A tryptophan on a short helix is the landmark of this site, with a leucine and a phenylalanine beside it and charged residues around the rim. It belongs to a ferredoxin from the TACK group of archaea, and the binder is an antibody Fv. All the structures here are models, and the effects on binding are estimates drawn from them, untested by experiment.

The target sequence is: MVSYNIIVDRRLCKGCSICVEVCPRKALKMNGVCKETGYPNPVLTGECVGCRLCMWFCPDQAIAVEKVTR

The starting design is: VH: QVQLQESGPGLVKPSETLSVTCTVSGGSISEDIIMLGWIRQPPGKGLEWIGSIFNGRHPFYNPSLKSRVTISVDTSKNQFSLKLSSVTAADTAVYYCARQSRGRGPGRPRGGPAGIDHWGQGTLVTVSS VL: DIQMTQSPSTLSASVGDSVTITCRASQSVYGMVAWYQQKPGKAPKLLIYKGSYLQSGVPSRFSGSGSGTEFTLTISSLQPDDFATYYCQQFYFRYFTFGQGTKLEIK

Modelled complex:
């Protein structure tokens, strides 16, 4: 079974929430926070299908999609 | 060298569907992260983005054209196509296909899109009776 | 969607001049702006991407700058080959909007 996860560089993310808006599965919410910057960060709250739209549109280059094999 | 070339009929009757196909050579359209697009330019006027498709699965259309536009991908022929329905004389334009890829190689998720780095030569489609 | 307003619409200049073309976005585009050159009868050619990065093979007399909502293309020491139409484009958000173009004409 293949699943996907997200990796967020919390210090790069500035909380624009574009990744939430473009996710076709609505699998992200701005539920995280970087303590050092105070910016909200995306957290995976649903099933990621690995499309990588969030990576493409992130202006801060802060989010990546990781394939998880088991 | 990646090259893009548009093909299709140069004349379309009003109310019919305009169809243009882009053939890609010198590179694959099935790369992991690729944005393929269509732009048009009416004679003597500026560029208008029609739509794009991300990784052959996620289309984005100009809201002013959205109800009439479909972009499709055929990876086996290394082609992608534009269909624009219910055309009028206002749809007469040069149609360009376009490719935008990320700047970094495989295994590096950083680096954003670099703008449209590959354009087709353009093909004029005239809408006339 | 994001509107790109380009100015001026026409610019007259002589060989050797320096010129500046401006593009204003209706909201912040985080530097995700590209500039294109187009000559009559030909496809556009990418000059500048991400606001300021020079595309390979483009002469260094072309430069881009800007941030937020305002972006400029500067062409120093104009050459005869530079008389063309220039377009900006934002590609930050999923609707990849072009400016209306600037025609650079020989005076």
């Amino acid at each position: 079974m293949v699943s996907y996860n997200i990796i967020v560089d919390r210090r790069l993310c500035k909380g624009c929430s574009i990744c939430v808006e473009v996710c076709p599965r609505k699998a992200l919410k701005m539920n995280g926070v970087c303590k050092e910057t105070g910016y909200p960060n995306p957290v995976l709250t649903g099933e990621c299908v690995g499309c990588r739209l969030c990576m493409w549109f992130c202006p801060d280059q802060a989010i990546a999609v990781e394939k998880v094999t088991r | 060298q990646v090259q893009l070339q548009e093909s299709g009929p140069g004349l379309v009757k009003p109310s019919e569907t305009l169809s243009v196909t882009c053939t890609v050579s010198g590179g694959s359209i099935s790369e992991d992260i690729i944005m393929l697009g269509w732009i048009r330019q009416p004679p003597g006027k500026g560029l208008e983005w029609i739509g794009s498709i991300f990784n052959g699965r996620h289309p984005f259309y100009n809201p002013s054209l959205k109800s009439r536009v479909t972009i499709s991908v055929d990876t086996s022929k290394n082609q992608f196509s534009l269909k624009l329905s219910s055309v009028t004389a206002a749809d007469t334009a040069v149609y360009y296909c376009a490719r935008q890829s990320r700047g970094r190689g495989p295994g590096r998720p950083r680096g954003g899109p670099a703008g449209i780095d590959h354009w087709g030569q353009g093909t004029l489609v005239t809408v006339s009776s | 969607d994001i509107q790109m307003t380009q100015s001026p619409s026409t610019l007259s200049a002589s060989v050797g001049d320096s010129v500046t073309i401006t593009c204003r976005a209706s909201q912040s585009v985080y530097g995700m702006v590209a500039w294109y050159q187009q000559k009559p009868g030909k496809a556009p050619k990418l000059l500048i991407y991400k606001g300021s990065y020079l595309q390979s093979g483009v002469p260094s007399r072309f430069s881009g700058s800007g941030s937020g909502t305002e972006f400029t293309l500067t062409i120093s020491s104009l050459q005869p080959d530079d008389f063309a139409t220039y377009y900006c484009q934002q590609f930050y958000f999923r609707y990849f909007t072009f400016g209306q173009g600037t025609k650079l004409e020989i005076k």

H: and L: mark the binder's heavy and light chains, while unprefixed residues belong to the target. Numbering runs sequentially along each chain and follows no antibody scheme. At the start, the heavy chain surrounds Trp56 and its neighbors Arg52 and Leu53, the light chain covers Ile18, Glu21 and Pro59, and both reach Phe57. Each step modifies the running best and is judged against it.

Once H:Pro59Thr is made in CDR-H2, the binder is predicted to grip the target about as tightly as the starting design does. Neither side chain keeps up a contact with the target. Elsewhere H:Met35 reaches Phe57 and L:Met32 reaches Pro59, to no evident benefit, and the substitution is dropped.

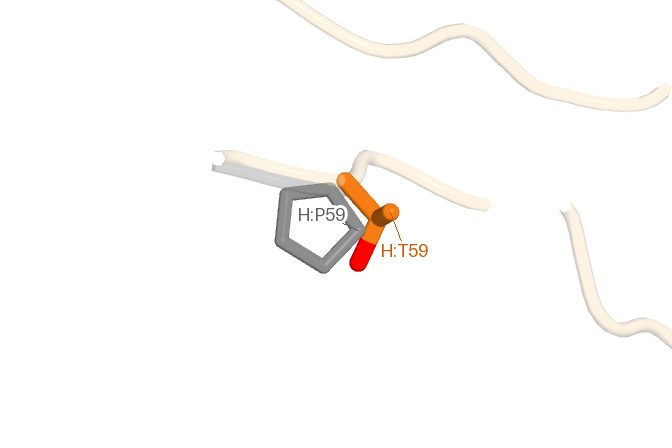
H:Pro59Thr, with no target residue near enough to draw; in the close-ups, old side chains are gray, new ones orange and target residues blue. In every panel, a dashed line is a polar contact in that particular model; a bond that most other predictions lack is treated as absent in the text.

If the binder takes on H:Ile33Asp in CDR-H1, its predicted engagement with the target is enhanced. The isoleucine lies against Arg52 and Trp56 but offers nothing to the arginine's charge. Aspartate forms a salt bridge with Arg52 while still touching Trp56, which is the likely source of the gain. H:Met35 also picks up Phe57, while L:Phe96 lets go of it. This becomes the running best.

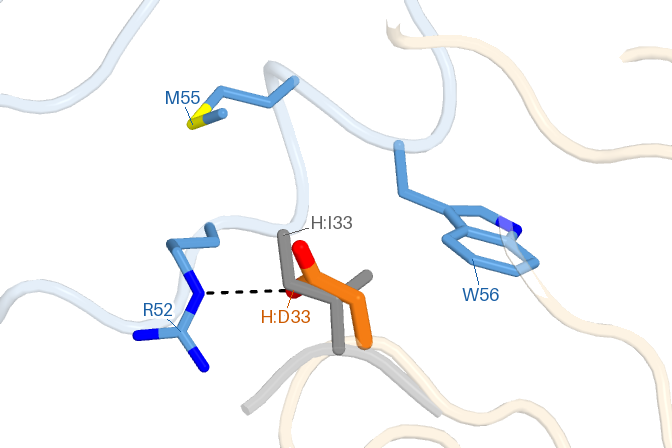
H:Ile33Asp beside Arg52, Met55 and Trp56.

Here's my read on H:Gln100Val, H:Arg102Pro and H:Pro113Leu in CDR-H3, together with L:Phe93Tyr in CDR-L3: a predicted loss in affinity. H:Val100 only grazes Trp56, where the glutamine rested against it, and H:Met35 loses that ring too. L:Phe93 covered Ile18, Glu21 and Val22, whereas the tyrosine just brushes Glu21. H:Pro102 keeps Trp56, H:Leu113 extends to Phe57, and the light chain gains a hydrogen bond to the Glu21 backbone. Poorer cover of the hydrophobic surface may outweigh those additions, but no single substitution can be blamed, and none is kept.

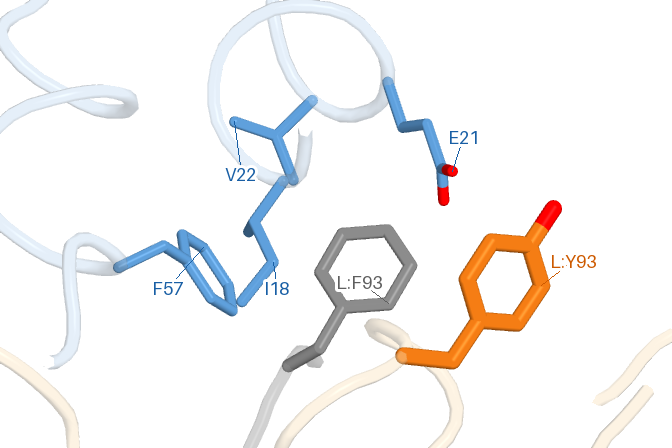
L:Phe93Tyr with Ile18, Glu21, Val22 and Phe57.

With H:Met35Gln, H:Gly112Ala, H:Ala114Ile and L:Tyr30Ile, the binder is expected to grip the target more loosely than the running best does. In CDR-H1, glutamine adds a hydrogen bond to Trp56 but gives up the methionine's contact with Phe57. H:Ala112 settles against Gln61, position H:114 stays off the target, and L:Ile30 in CDR-L1 keeps Pro59 but loses Cys16. Putting an amide beside two aromatic rings could be the cost, though this step cannot isolate it. The set is discarded.

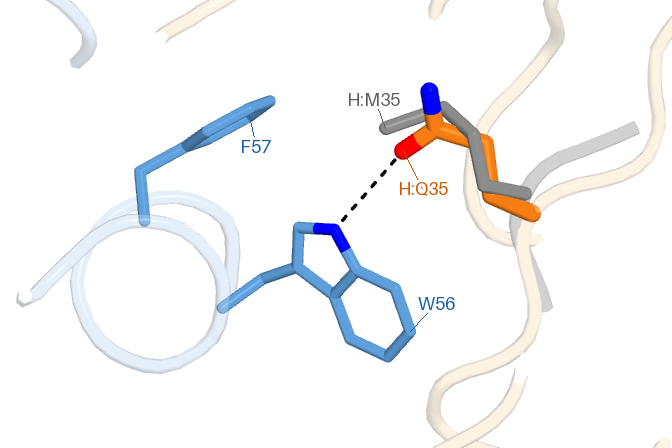
H:Met35Gln next to Trp56 and Phe57.

Give the binder H:His58Tyr in CDR-H2 and its modeled engagement is enhanced. In the running best, the histidine touches Cys51 and Leu53. Tyrosine holds both and also reaches Pro24. Aromatic faces sit well against proline rings, and the longer side chain presumably covers this nonpolar edge more fully. The tyrosine is carried forward.

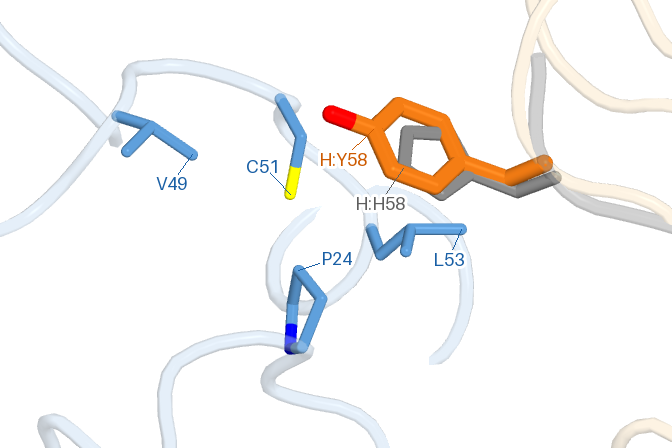
H:His58Tyr among Pro24, Val49, Cys51 and Leu53.

My read on L:Tyr30Ser is no real difference in predicted affinity. Serine still touches Pro59 and loses Cys16, which suggests that the tyrosine ring contributes little at this edge. The running best is unchanged.

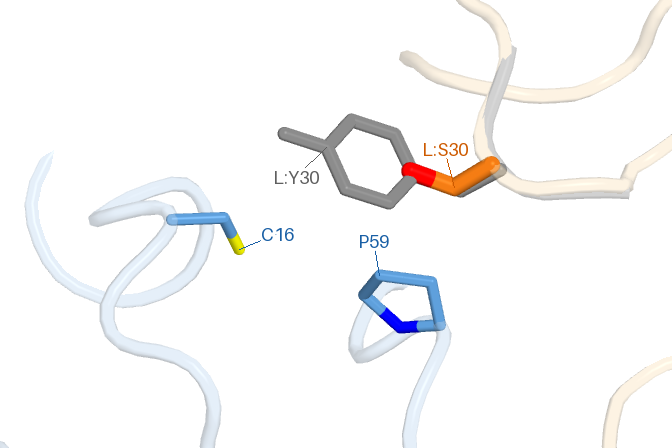
L:Tyr30Ser near Cys16 and Pro59.

Once H:Asp33Tyr, H:Phe54Val, H:Pro109Ser and L:Tyr30Asp are made, the binder is predicted to hold the target far more loosely than the running best does. H:Tyr33 lies against Arg52 and Met55 and hydrogen-bonds to the Val65 backbone, but the salt bridge is gone. In CDR-H2, H:Val54 no longer reaches Arg52 and H:Phe60 loses Leu53. L:Asp30 brings a negative charge close to Asp60, while position H:109 makes no lasting contact either way. The pose shifts, with H:Pro106 now meeting Ile7 and Asp9. Several of these changes could hurt, and all are dropped.

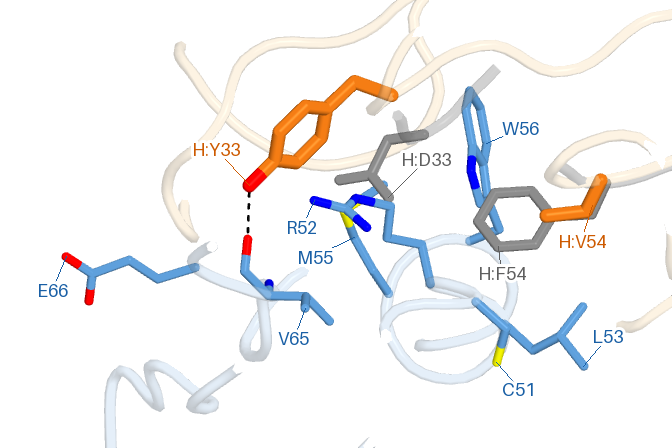
H:Asp33Tyr and H:Phe54Val, with the old binder overlaid on the new pose, near Arg52, Leu53, Met55, Trp56 and Val65.

If the binder takes on H:Phe54Val alone, its predicted engagement is severely impaired. Phenylalanine spans Arg52, Leu53 and Trp56, whereas valine reaches only Leu53 and Trp56. H:Asp33, though unchanged, also loses both its salt bridge and its contact with Trp56, and a new contact between H:Arg108 and Gln61 does not compensate. I infer that the large side chain both fills this space and supports the neighboring charge pair. Its loss could account for much of the previous result. Phenylalanine stays.

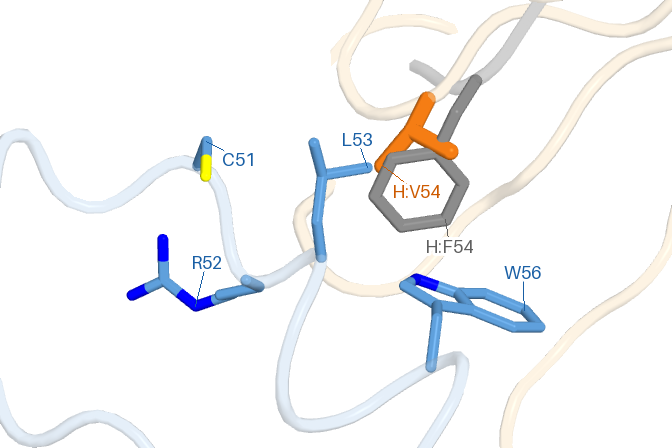
H:Phe54Val against Cys51, Arg52, Leu53 and Trp56.

For H:Tyr58Thr, I read the models as a loss in affinity. Threonine keeps Leu53 but falls short of Pro24 and Cys51, although L:Phe93 gains Phe57 elsewhere. Together with the histidine result, this suggests that the position rewards a side chain long enough to span the whole patch. Tyrosine is retained.

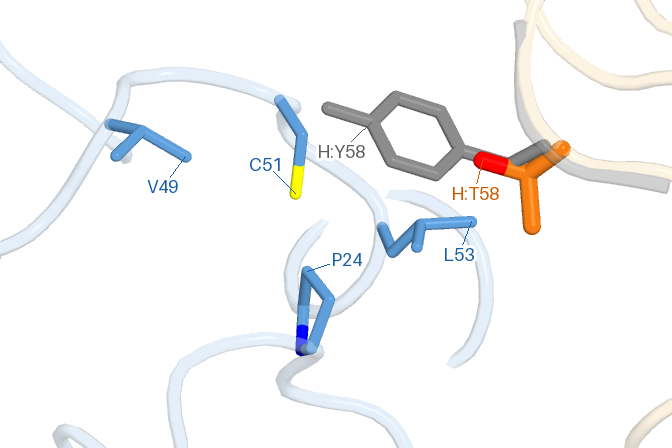
H:Tyr58Thr with Pro24, Val49, Cys51 and Leu53.

Once H:Gly112Ala, L:Met32Gln and L:Arg94Pro are in place, the binder is expected to grip more tightly than the running best does. L:Arg94 in CDR-L3 began with a salt bridge to Glu21, but by now only leans on Phe57. Proline keeps that contact and takes over Val22 from L:Phe93. L:Gln32 in CDR-L1 meets Pro59, and H:Ala112 trades a backbone hydrogen bond to Gln61 for nonpolar contact. Nearby, L:Tyr92 gains Cys16 and Pro59, and L:Lys50 hydrogen-bonds to the Pro59 backbone. The light chain seems better seated, although the credit cannot be divided. All three substitutions enter the running best.

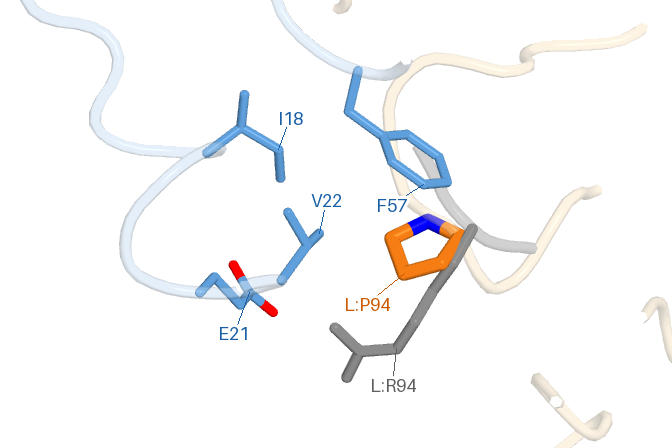
L:Arg94Pro beside Ile18, Glu21, Val22 and Phe57.

With H:Ala114Ile by itself, modeled engagement is preserved. This CDR-H3 position stays clear of the target with either residue, so the extra bulk has nothing to cover there. Alanine remains.

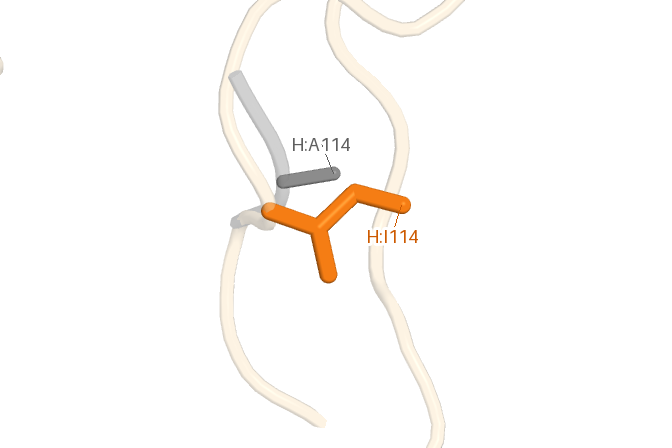
H:Ala114Ile, with no target residue within drawing range.

Here's my read on H:Gly111Glu, L:Tyr30Arg, L:Tyr92Phe and L:Tyr95His: a predicted gain in affinity. L:Arg30 gives up Cys16, keeps Pro59 and forms a salt bridge with Asp60. L:Phe92 covers Cys16, Ile18 and Pro59 just as tyrosine did. Position H:111 still only skims Gln61, and L:95 remains off the target. Hydrogen bonds from H:Arg110 to Gln61 and from L:Lys50 to Pro59 disappear. The new charge pair is the most plausible explanation, but it is never tested alone. All four are carried forward.

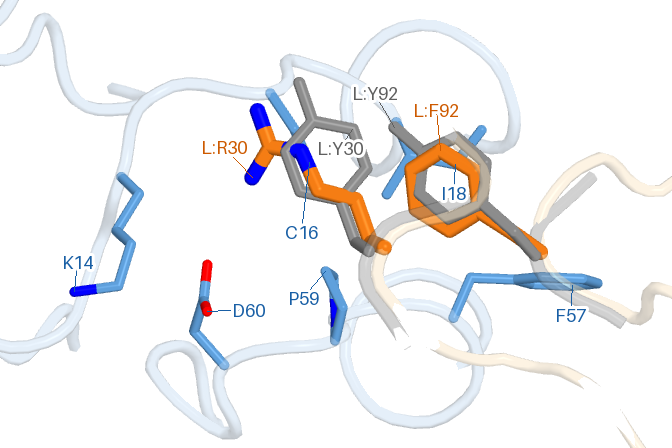
L:Tyr92Phe and L:Tyr30Arg with Lys14, Cys16, Ile18, Phe57, Pro59 and Asp60.

After H:Gln100Gly, the binder is predicted to grip more loosely than the running best does. With no side chain, this position hardly meets Trp56, and H:Asp33 slips off the ring as well. Valine also made little contact here, so the glutamine's reach probably helps enclose the tryptophan. Glutamine stays.

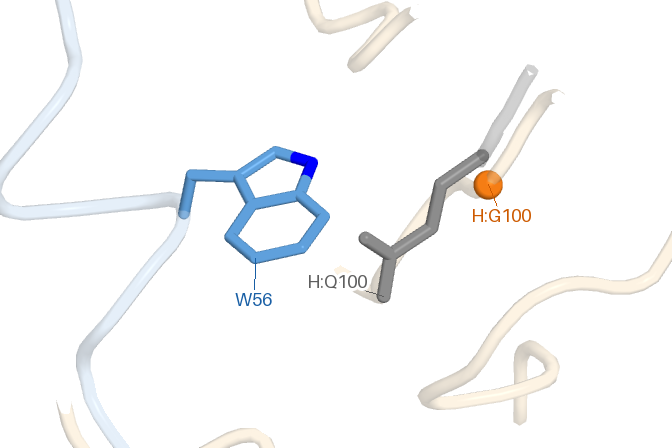
H:Gln100Gly next to Trp56.

If the binder takes on H:Asp33Asn, H:Phe54Leu, L:Phe91Val and L:Phe96Ile, its computed engagement is badly impaired. The neutral asparagine loses the salt bridge to Arg52 and only brushes Met55 and Trp56. H:Leu54 keeps the phenylalanine's partners, yet H:Tyr58 loses Pro24 and Leu53. In CDR-L3, L:Ile96 comes away from Phe57, which position L:91 only grazes before and after. L:Arg30 also ends up near the like charge of Lys14. The missing salt bridge fits the earlier results, but the smaller side chains may share the blame. Nothing is kept.

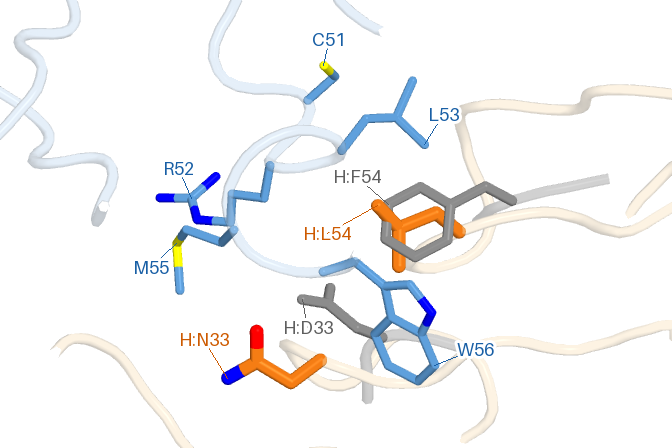
H:Phe54Leu and H:Asp33Asn near Cys51, Arg52, Leu53, Met55 and Trp56.

On L:Gln55Glu in CDR-L2, my read is essentially unchanged predicted affinity. Neither residue engages the target. H:Arg102 comes close to the like-charged Arg52 without a noticeable penalty, and the substitution is not adopted.

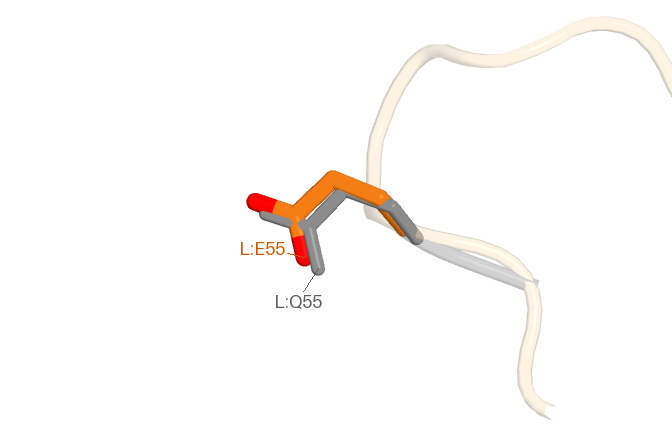
L:Gln55Glu, with no target residue close enough to appear.

When H:Ala114Ile is made on the present running best, the binder is expected to grip about as tightly as before. The side chain again finds no partner on the target. H:Arg110 recovers its backbone hydrogen bond to Gln61 with no apparent gain, so alanine is kept.

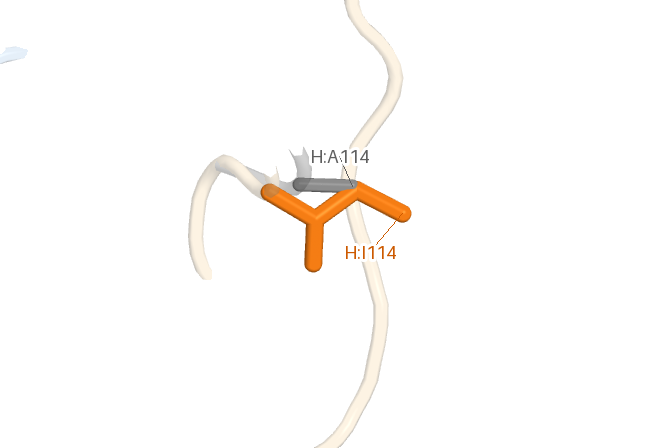
H:Ala114Ile on this background, with no target residue near enough to show.

If the binder takes on H:Ser101Thr in CDR-H3, its predicted engagement is preserved. Both residues make only glancing contact with Trp56, so the added methyl group seems to cover little. The hydrogen bond from H:Arg110 to Gln61 returns here too, again without evident effect, and serine stays.

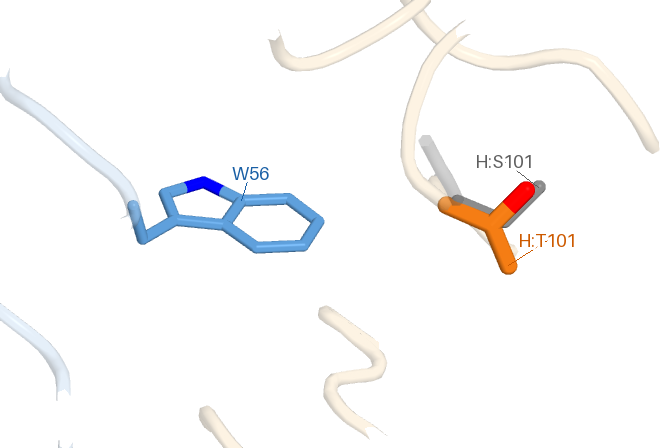
H:Ser101Thr beside Trp56.

The best design overall carries H:Ile33Asp, H:His58Tyr, H:Gly111Glu, H:Gly112Ala, L:Tyr30Arg, L:Met32Gln, L:Tyr92Phe, L:Arg94Pro and L:Tyr95His. It is predicted to bind far better than the starting design, and its interface is modeled with confidence.

Its sequence is: VH: QVQLQESGPGLVKPSETLSVTCTVSGGSISEDDIMLGWIRQPPGKGLEWIGSIFNGRYPFYNPSLKSRVTISVDTSKNQFSLKLSSVTAADTAVYYCARQSRGRGPGRPREAPAGIDHWGQGTLVTVSS VL: DIQMTQSPSTLSASVGDSVTITCRASQSVRGQVAWYQQKPGKAPKLLIYKGSYLQSGVPSRFSGSGSGTEFTLTISSLQPDDFATYYCQQFFFPHFTFGQGTKLEIK

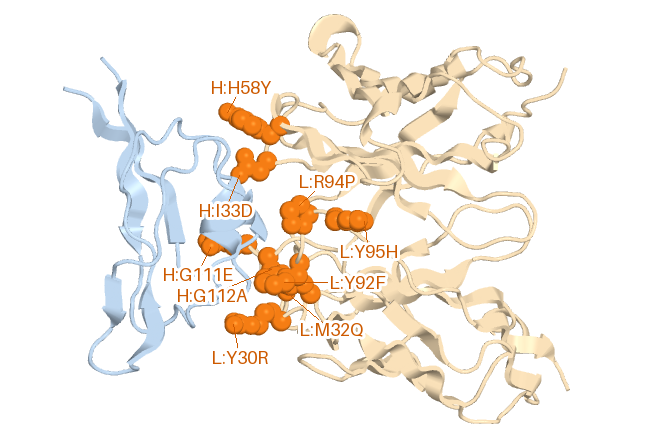
The whole final complex, with the target in pale blue, the binder in pale orange and the side chains that differ from the start as orange spheres.

The predictions favor a binder that encloses Trp56 and answers the charges on either side of it. The firmest evidence, from single substitutions, supports aspartate at H:33 to pair with Arg52, phenylalanine at H:54 across Arg52, Leu53 and Trp56, tyrosine at H:58 reaching Pro24, and the length of glutamine at H:100 against Trp56. H:Met35, H:Phe60, H:Arg102 and H:Pro113 complete the cover of that helix.

On the light chain, where the support comes from combined substitutions, the models favor nonpolar rings at L:92, L:93, L:94 and L:96 over Ile18, Val22 and Phe57, glutamine at L:32 against Pro59, and arginine at L:30 facing Asp60. They argue against shrinking H:54, H:58 or H:100 and, less directly, against removing the charge at H:33, making H:35 polar or placing an acid near Asp60. Single substitutions at positions that miss or merely skim the target leave predicted binding about where it was.